Client: My target is a Kribbella protein with a tetracycline repressor-like C-terminal domain: MTPDHPTDQNAVRNLDSPRQLADWAQTLVAHHKRQLASPAPSPRPAGIDDSSSASLHRTWDDLSAGFVSLQHKNLLVDGADPAVLATAFMAALQGGYLLSAIARHTGPLEIAVEMALRQVARSLTDEPPRPHDRSHR

My starting nanobody, numbered sequentially, is: QVQLVETGGGLVQAGGSLRLSCATSGFTSDRYDSGWYRQAPGKERELVASISFAGSINYADSVKGRFTISRDNAKNTISLEMNSLKPDDTAVYYCNIKDILDEREQNWGQGTQVTVSS

Here is the predicted structure of the unmutated complex.
């Protein structure tokens, strides 16, 4: 049996474009929808265990690296801070997951992802990257 | 490549109904804001109905209560059910998707004509 194609944990670490971030965020929503379709999970305690903390740290670090990658490609406006963007995005995800667990559907996560992506859009440059150039004669 | 194909337009009497459908292709997820726009001769293209990424729906005041937008992300389809049609609804109707990260980056279909006779 071939492995499923689950959310790639490193997918956002080396972003070539903001669209890859949007794609990654949508895989989180789709995955969570499948999780909620299983028997209803117990609400998680408000506290953090070691496994939960380690997973959150990895995601946060990956997002930070992803925004640094976009910055190095001149895709973020001057004054945008990759660490601030990553923290805001991570906060939106955690709030969305929590509220989706309480509501037992992905609506809150979808709203959180939408708001996070629109906030990121405000930090993107108006000039798209120069078209790649297939040509050389 | 993202492509949008509208179907379901035609000629209908005032008070009648039509259902427009927009088949979308060329993307692997539903990360877009979606909508229907229309353009009557000599007028600017205007929003008719939209669904955001998270499913928030908005309608133009002129169609509220008569039109219903829906989206089936599993089938990559955006639909507009139009009831109680009026001659003023006569226009070319366009399906549109907008990138949530750059609302200036948009994809349009070629449009489908809706003609409402009195």
């Amino acid at each position: 049996m071939t492995p499923d194609h689950p959310t790639d944990q490193n997918a956002v670490r080396n972003l070539d474009s903001p669209r890859q971030l949007a794609d990654w965020a949508q895989t989180l929503v789709a995955h969570h929808k499948r999780q909620l379709a299983s028997p209803a999970p117990s609400p998680r305690p408000a506290g953090i265990d070691d496994s939960s903390s380690a997973s959150l740290h990895r995601t946060w670090d990956d997002l930070s690296a992803g925004f640094v990658s976009l910055q190095h490609k001149n895709l973020l406006v001057d004054g945008a801070d990759p660490a601030v963007l990553a923290t805001a995005f991570m906060a939106a995800l955690q709030g969305g997951y929590l509220l989706s667990a309480i509501a037992r559907h992905t609506g809150p996560l979808e709203i959180a992802v939408e708001m996070a992506l629109r906030q990121v859009a405000r930090s993107l440059t108006d000039e798209p990257p120069r078209p790649h150039d297939r040509s050389h004669r | 490549q993202v492509q949008l194909v509208e179907t379901g337009g035609g000629l209908v009497q005032a008070g009648g109904s039509l259902r427009l459908s927009c088949a979308t292709s060329g993307f692997t997820s539903d990360r877009y804001d979606s909508g229907w726009y229309r353009q009557a001769p000599g007028k600017e293209r205007e929003l008719v109905a939209s669904i955001s990424f998270a499913g928030s729906i908005n309608y133009a005041d002129s169609v509220k209560g008569r039109f219903t937008i829906s989206r089936d992300n599993a089938k990559n389809t955006i639909s507009l059910e139009m009831n109680s049609l009026k001659p003023d609804d006569t226009a070319v109707y366009y399906c549109n998707i907008k990138d949530i990260l750059d609302e200036r980056e948009q994809n349009w279909g070629q449009g489908t004509q809706v003609t409402v006779s009195s």

Where is the site?

Consultant: Mainly on target helices spanning Pro18 to Val29 and Glu110 to Ala121, plus loop residues Leu124 and Asp126. All structures and binding effects here are computed, not measured.

Client: Binder Arg31 pairs with target Asp23, Ala54 packs on Glu110, Ile111 and Glu114, and Ile100 on Glu114, Leu117 and Arg118. Do R31Q, A54I and I100D improve complementarity?

Consultant: No, predicted binding worsens greatly, and no reliable pose emerges. Losing a salt bridge and placing a carboxylate near target Glu114 may both hurt.

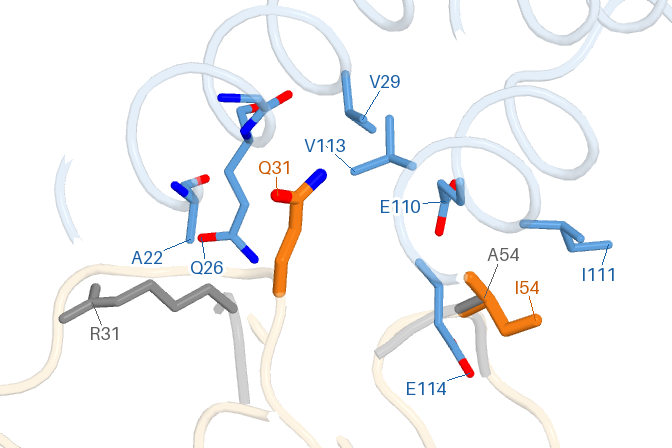
R31Q and A54I overlaid on the earlier pose near target Gln26 and Glu114, with old side chains gray, new ones orange and target residues blue. In every panel, a dashed line is a polar contact in that particular model; a bond that most other predictions lack is treated as absent in the text.

Client: Binder Ser29 hydrogen-bonds to target Asp23, Asp33 pairs with Arg118, and Phe53 packs on Gln26, Val113 and Glu114. How would S29N, D33M and F53L change the interaction?

Consultant: They would weaken it sharply in the model, leaving the placement uncertain. Methionine cannot keep the salt bridge, and leucine offers less surface than a ring.

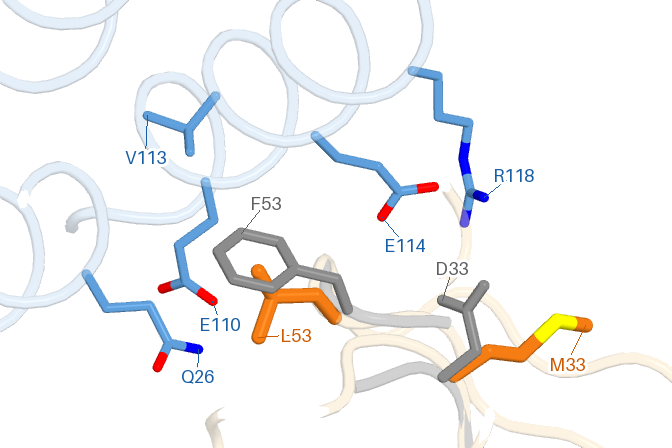
F53L and D33M overlaid on the earlier pose near target Val113, Glu114 and Arg118.

Client: Take F53Y at that same ring, with R104K, where the arginine pairs with target Asp126. Stronger or weaker?

Consultant: Stronger, as predicted, so this becomes the parent sequence. Tyr53 packs on target Glu114 and Leu117 and hydrogen-bonds to Gln26, which loses its bond to binder Asp30. Lys104 keeps the salt bridge. The added hydroxyl may help, though neither replacement is isolated.

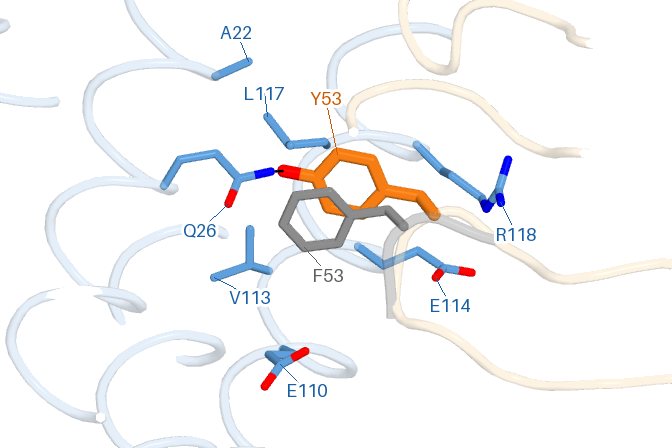
F53Y near target Gln26, Glu114 and Leu117.

Client: Binder Ser34 has no steady contact, Ala54 bonds to target Glu114 through its backbone, and Lys104 pairs with Asp126. Is S34T, A54S, K104R worth pursuing?

Consultant: No, it is predicted to bind worse. Ser54 adds a hydrogen bond to target Glu114, and Thr34 stays clear. Arg104 contacts Asp126 without the salt bridge, a possible cost.

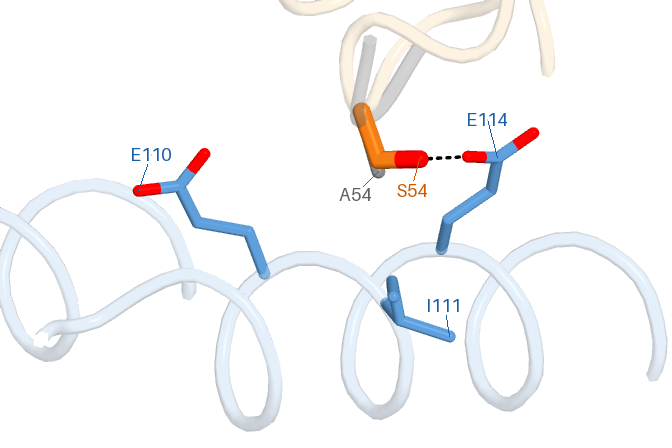
A54S near target Glu110, Ile111 and Glu114.

Client: Binder Tyr53 bonds to target Gln26, and Leu101 packs on Pro18 and Leu117. Do Y53L and L101I improve the fit?

Consultant: No, modelled binding is far worse, with no dependable pose. Removing the ring and altering leucine's branching may both disturb packing.

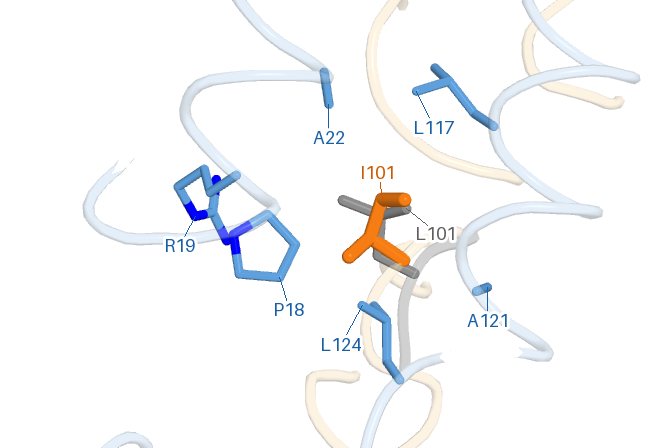
L101I near target Pro18, Leu117 and Leu124.

Client: Binder Ser52 bonds to target Glu114 and Tyr53 to Gln26, while Asp102 lacks a steady partner. What would S52K, Y53H and D102N do?

Consultant: They would greatly weaken predicted binding. The nanobody shifts, putting Lys52 on target Asp126 and His53 along Leu124 to Asp126; Asn102 remains free. Lysine may be too long for serine's place.

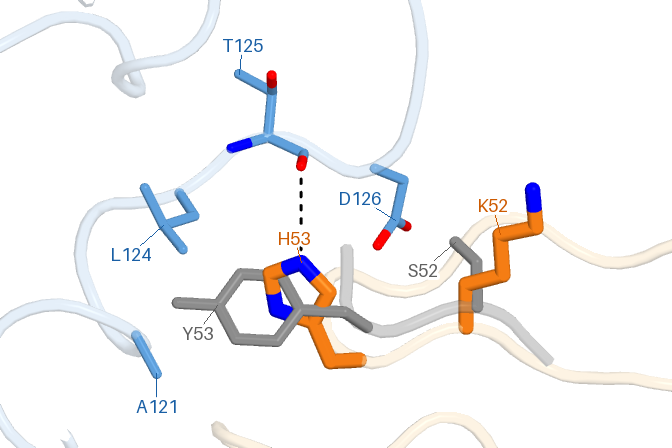
Y53H and S52K near target Leu124 to Asp126, with the old binder overlaid on the new pose.

Client: Binder Arg31 now only grazes target Gln26, Ser52 bonds to Glu114, and Ser56 has no steady contact. With R31I, S52T and S56K, stronger or weaker?

Consultant: Stronger in the prediction, and all three enter the parent sequence. Ile31 packs on target Ala22, Ala25, Gln26 and Leu117, and its backbone bonds to Arg19. Thr52 keeps the Glu114 bond, Lys56 stays free, and Tyr53 trades Gln26 and Leu117 for Glu110 and a backbone bond to Glu114. Filling a largely nonpolar patch plausibly explains the gain.

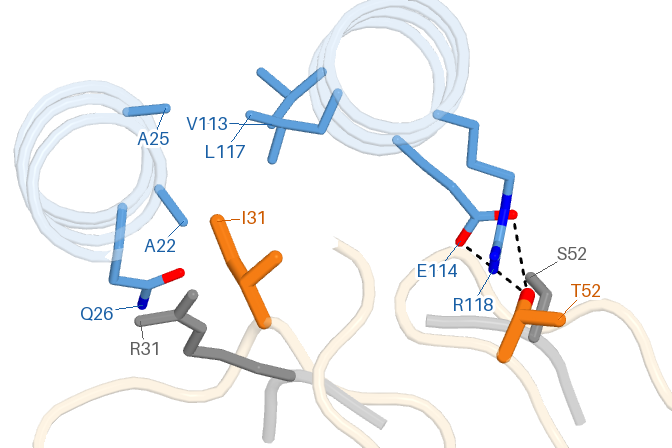
R31I and S52T near target Ala22, Ala25, Glu114 and Leu117.

Client: Binder Tyr53 rests on target Glu110, Asp99 pairs with Arg19, and Ile100 packs on Glu114, Leu117 and Arg118. Is Y53N, D99E, I100H promising?

Consultant: No, it is expected to bind far worse and finds no convincing pose. Glutamate keeps the charge, but the other replacements probably sacrifice hydrophobic packing.

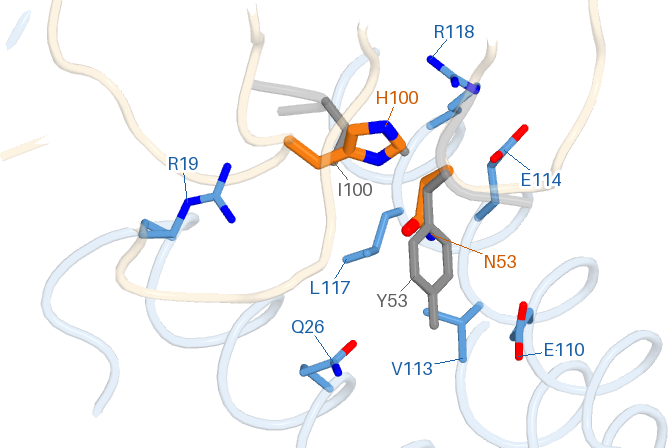
I100H and Y53N overlaid on the earlier pose near target Glu114, Leu117 and Arg118.

Client: Starting from those same Tyr53 and Ile100 contacts, do Y53R and I100V improve complementarity?

Consultant: No, computed binding falls steeply, and the pose is unresolved. Nearby target glutamates apparently do not make arginine a substitute for the ring, though valine's shorter reach could also matter.

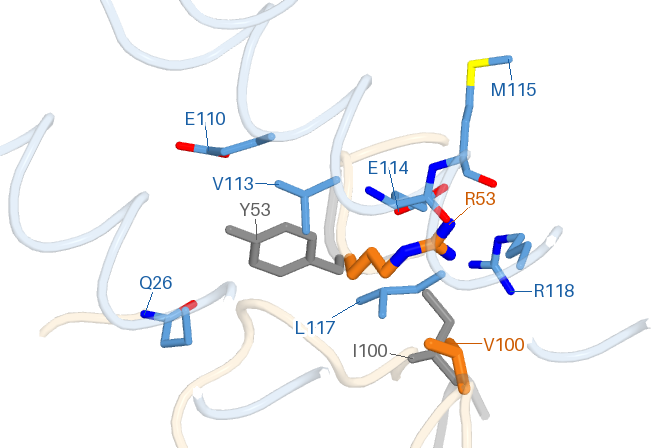
Y53R and I100V overlaid on the earlier pose near target Glu110, Glu114 and Leu117.

Client: Binder Asp30 brushes target Gln26, Lys104 brushes Asp126, and Ile31 fills the Ala22 patch. How would D30E, I31T and K104R affect the interaction?

Consultant: They likely wouldn't change predicted binding. Glu30 bonds to target Gln26 and Thr31 to Arg19, while Arg104 remains peripheral. New polar contacts may offset lost packing at binder positions 31 and 101.

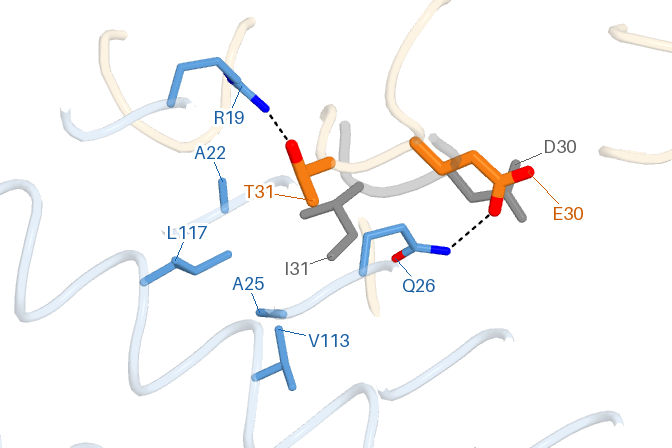
I31T and D30E near target Arg19, Ala22 and Gln26.

Client: Binder Ala54 sits on target Ile111 and Glu114; Ser34 and Ile57 have no steady contacts. Is S34T, A54S, I57T stronger or weaker?

Consultant: Stronger, the model says, making it the parent sequence. Ser54 adds a bond to target Glu114, binder Ser29 bonds to Asp23, and binder Asp30 to Gln26. Neither threonine makes steady contact. S34T and A54S also appear in the earlier, weaker variant with K104R, so context seems to matter and the serine alone cannot take credit.

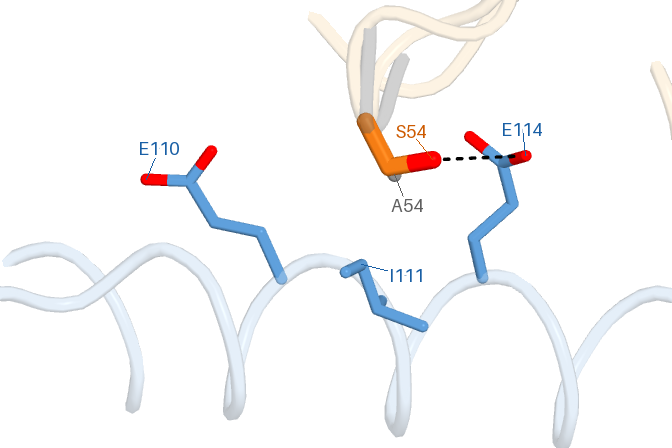
A54S beside target Glu110, Ile111 and Glu114.

Client: Binder Asp99 pairs with target Arg19, Leu101 packs on Pro18, Arg19, Leu117, Ala121 and Leu124, and Lys104 skims Asp126. Is D99E, L101R, K104I worth pursuing?

Consultant: No, predicted binding is much worse, without a credible pose. A positive charge in that hydrophobic patch, beside target Arg19, is the likeliest problem.

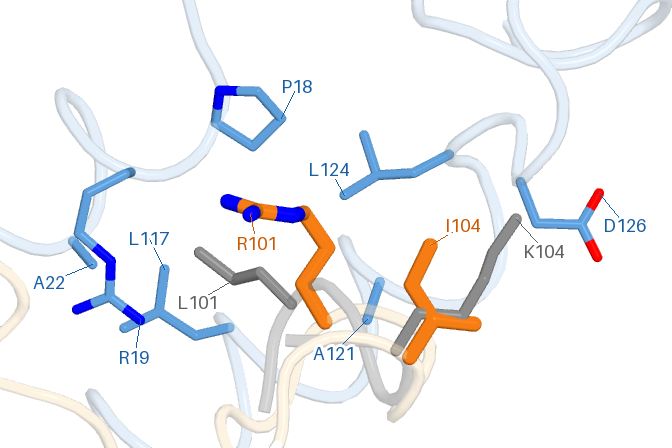
L101R and K104I overlaid on the earlier pose near target Arg19, Leu117 and Asp126.

Client: Binder Ser29 bonds to target Arg19 and Asp23, and Leu101 occupies that patch. Do S29D and L101K improve the fit?

Consultant: No, modelled binding worsens greatly and the nanobody moves. Asp29 has no steady contact, and Lys101 bonds to the backbone of target Thr125. Repulsion from Asp23 and the cost of burying lysine could both contribute.

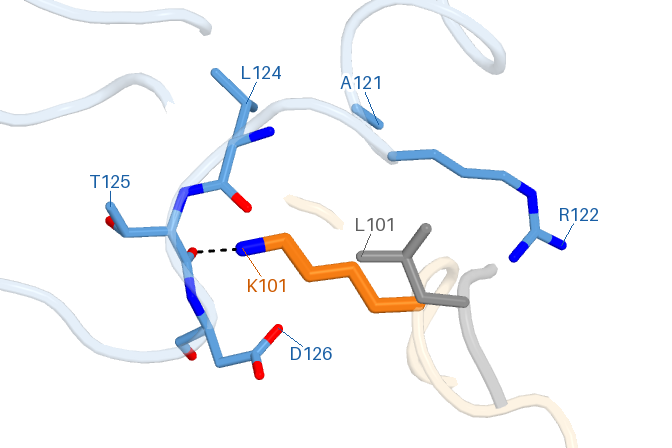
L101K near target Leu124 and Thr125, with the old binder overlaid on the new pose.

Client: Binder Thr28 bonds to target Asp23, Asp30 bonds to Gln26, and Asp99 pairs with Arg19. How would T28N, D30N and D99L change things?

Consultant: They would weaken predicted binding severely. Asn30 still bonds to target Gln26, but Asn28 loses contact and Leu99 merely packs on Arg19. Binder Ser29 and Ile31 also lose their hydrogen bonds, suggesting these polar contacts support one another.

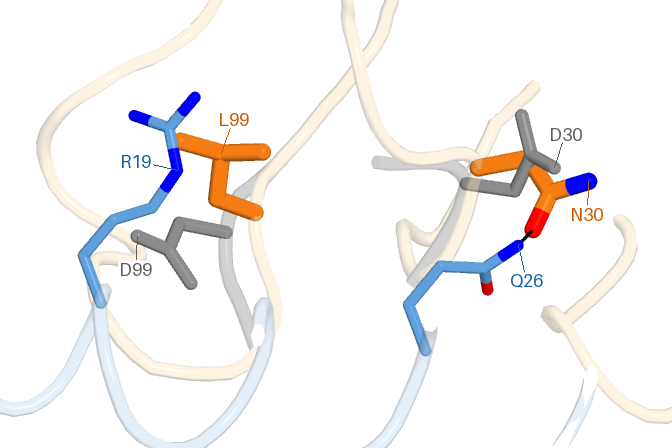
D30N and D99L near target Arg19 and Gln26.

Client: Binder Tyr53 packs on target Glu110 and Glu114, Asp99 pairs with Arg19, and Leu101 lies against Leu117. With Y53L, D99S and L101F, stronger or weaker?

Consultant: Far weaker by prediction, with no trustworthy pose. The ring at 53 and the salt bridge both disappear, so phenylalanine's own effect is unclear.

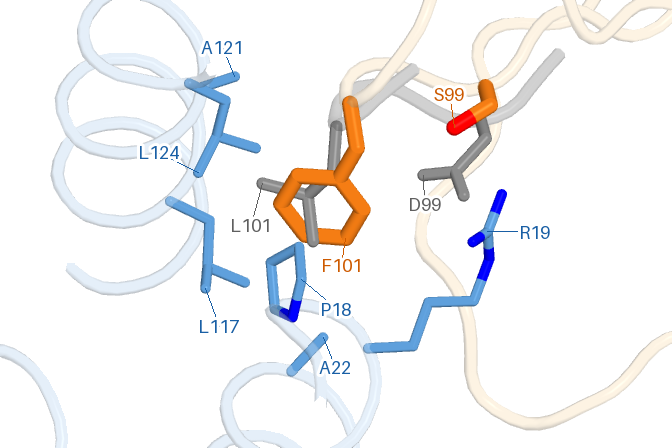
L101F and D99S near target Pro18, Arg19 and Leu117.

Client: Binder Ile31 packs on target Gln26 and Leu117, Leu101 spans Pro18 to Leu124, and Lys104 grazes Asp126. Is I31A, L101I, K104R worth pursuing?

Consultant: No, it is predicted to bind worse. Ala31 makes only faint contact, and Arg104 rests on target Asp126. Ile101 keeps Pro18 and Leu117 but exchanges Arg19, Ala121 and Leu124 for Ala22 and Val120. Poorer filling may be responsible.

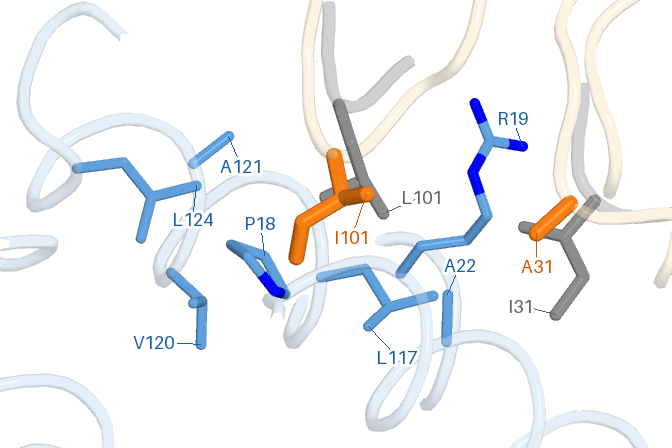
L101I and I31A near target Ala22, Leu117 and Val120.

Client: Which design comes out best?

Consultant: The one carrying R31I, S34T, S52T, F53Y, A54S, S56K, I57T and R104K: QVQLVETGGGLVQAGGSLRLSCATSGFTSDIYDTGWYRQAPGKERELVASITYSGKTNYADSVKGRFTISRDNAKNTISLEMNSLKPDDTAVYYCNIKDILDEKEQNWGQGTQVTVSS

Its predicted binding is far better than the start's, with moderate confidence in the interface.

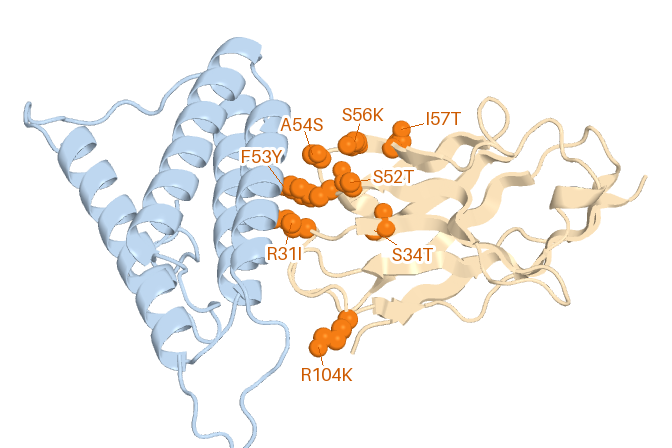
The final complex, with the target pale blue, the binder pale orange and changed side chains as orange spheres.

Client: What does this target want?

Consultant: The predictions favor hydrophobic binder residues within a polar rim: Ile31 and Leu101 around target Leu117, and Ile100 against Arg118. They favor an aromatic Tyr53, flanked by small hydroxyl residues at 52 and 54, against target Glu114. Binder Asp33 and Asp99 pair with target Arg118 and Arg19, while polar binder residues 28 to 30 bond to Arg19, Asp23 and Gln26.

They disfavor charge at 101, replacing 53 with anything but phenylalanine or tyrosine, and losing either aspartate, although these changes always come with others, leaving individual blame uncertain.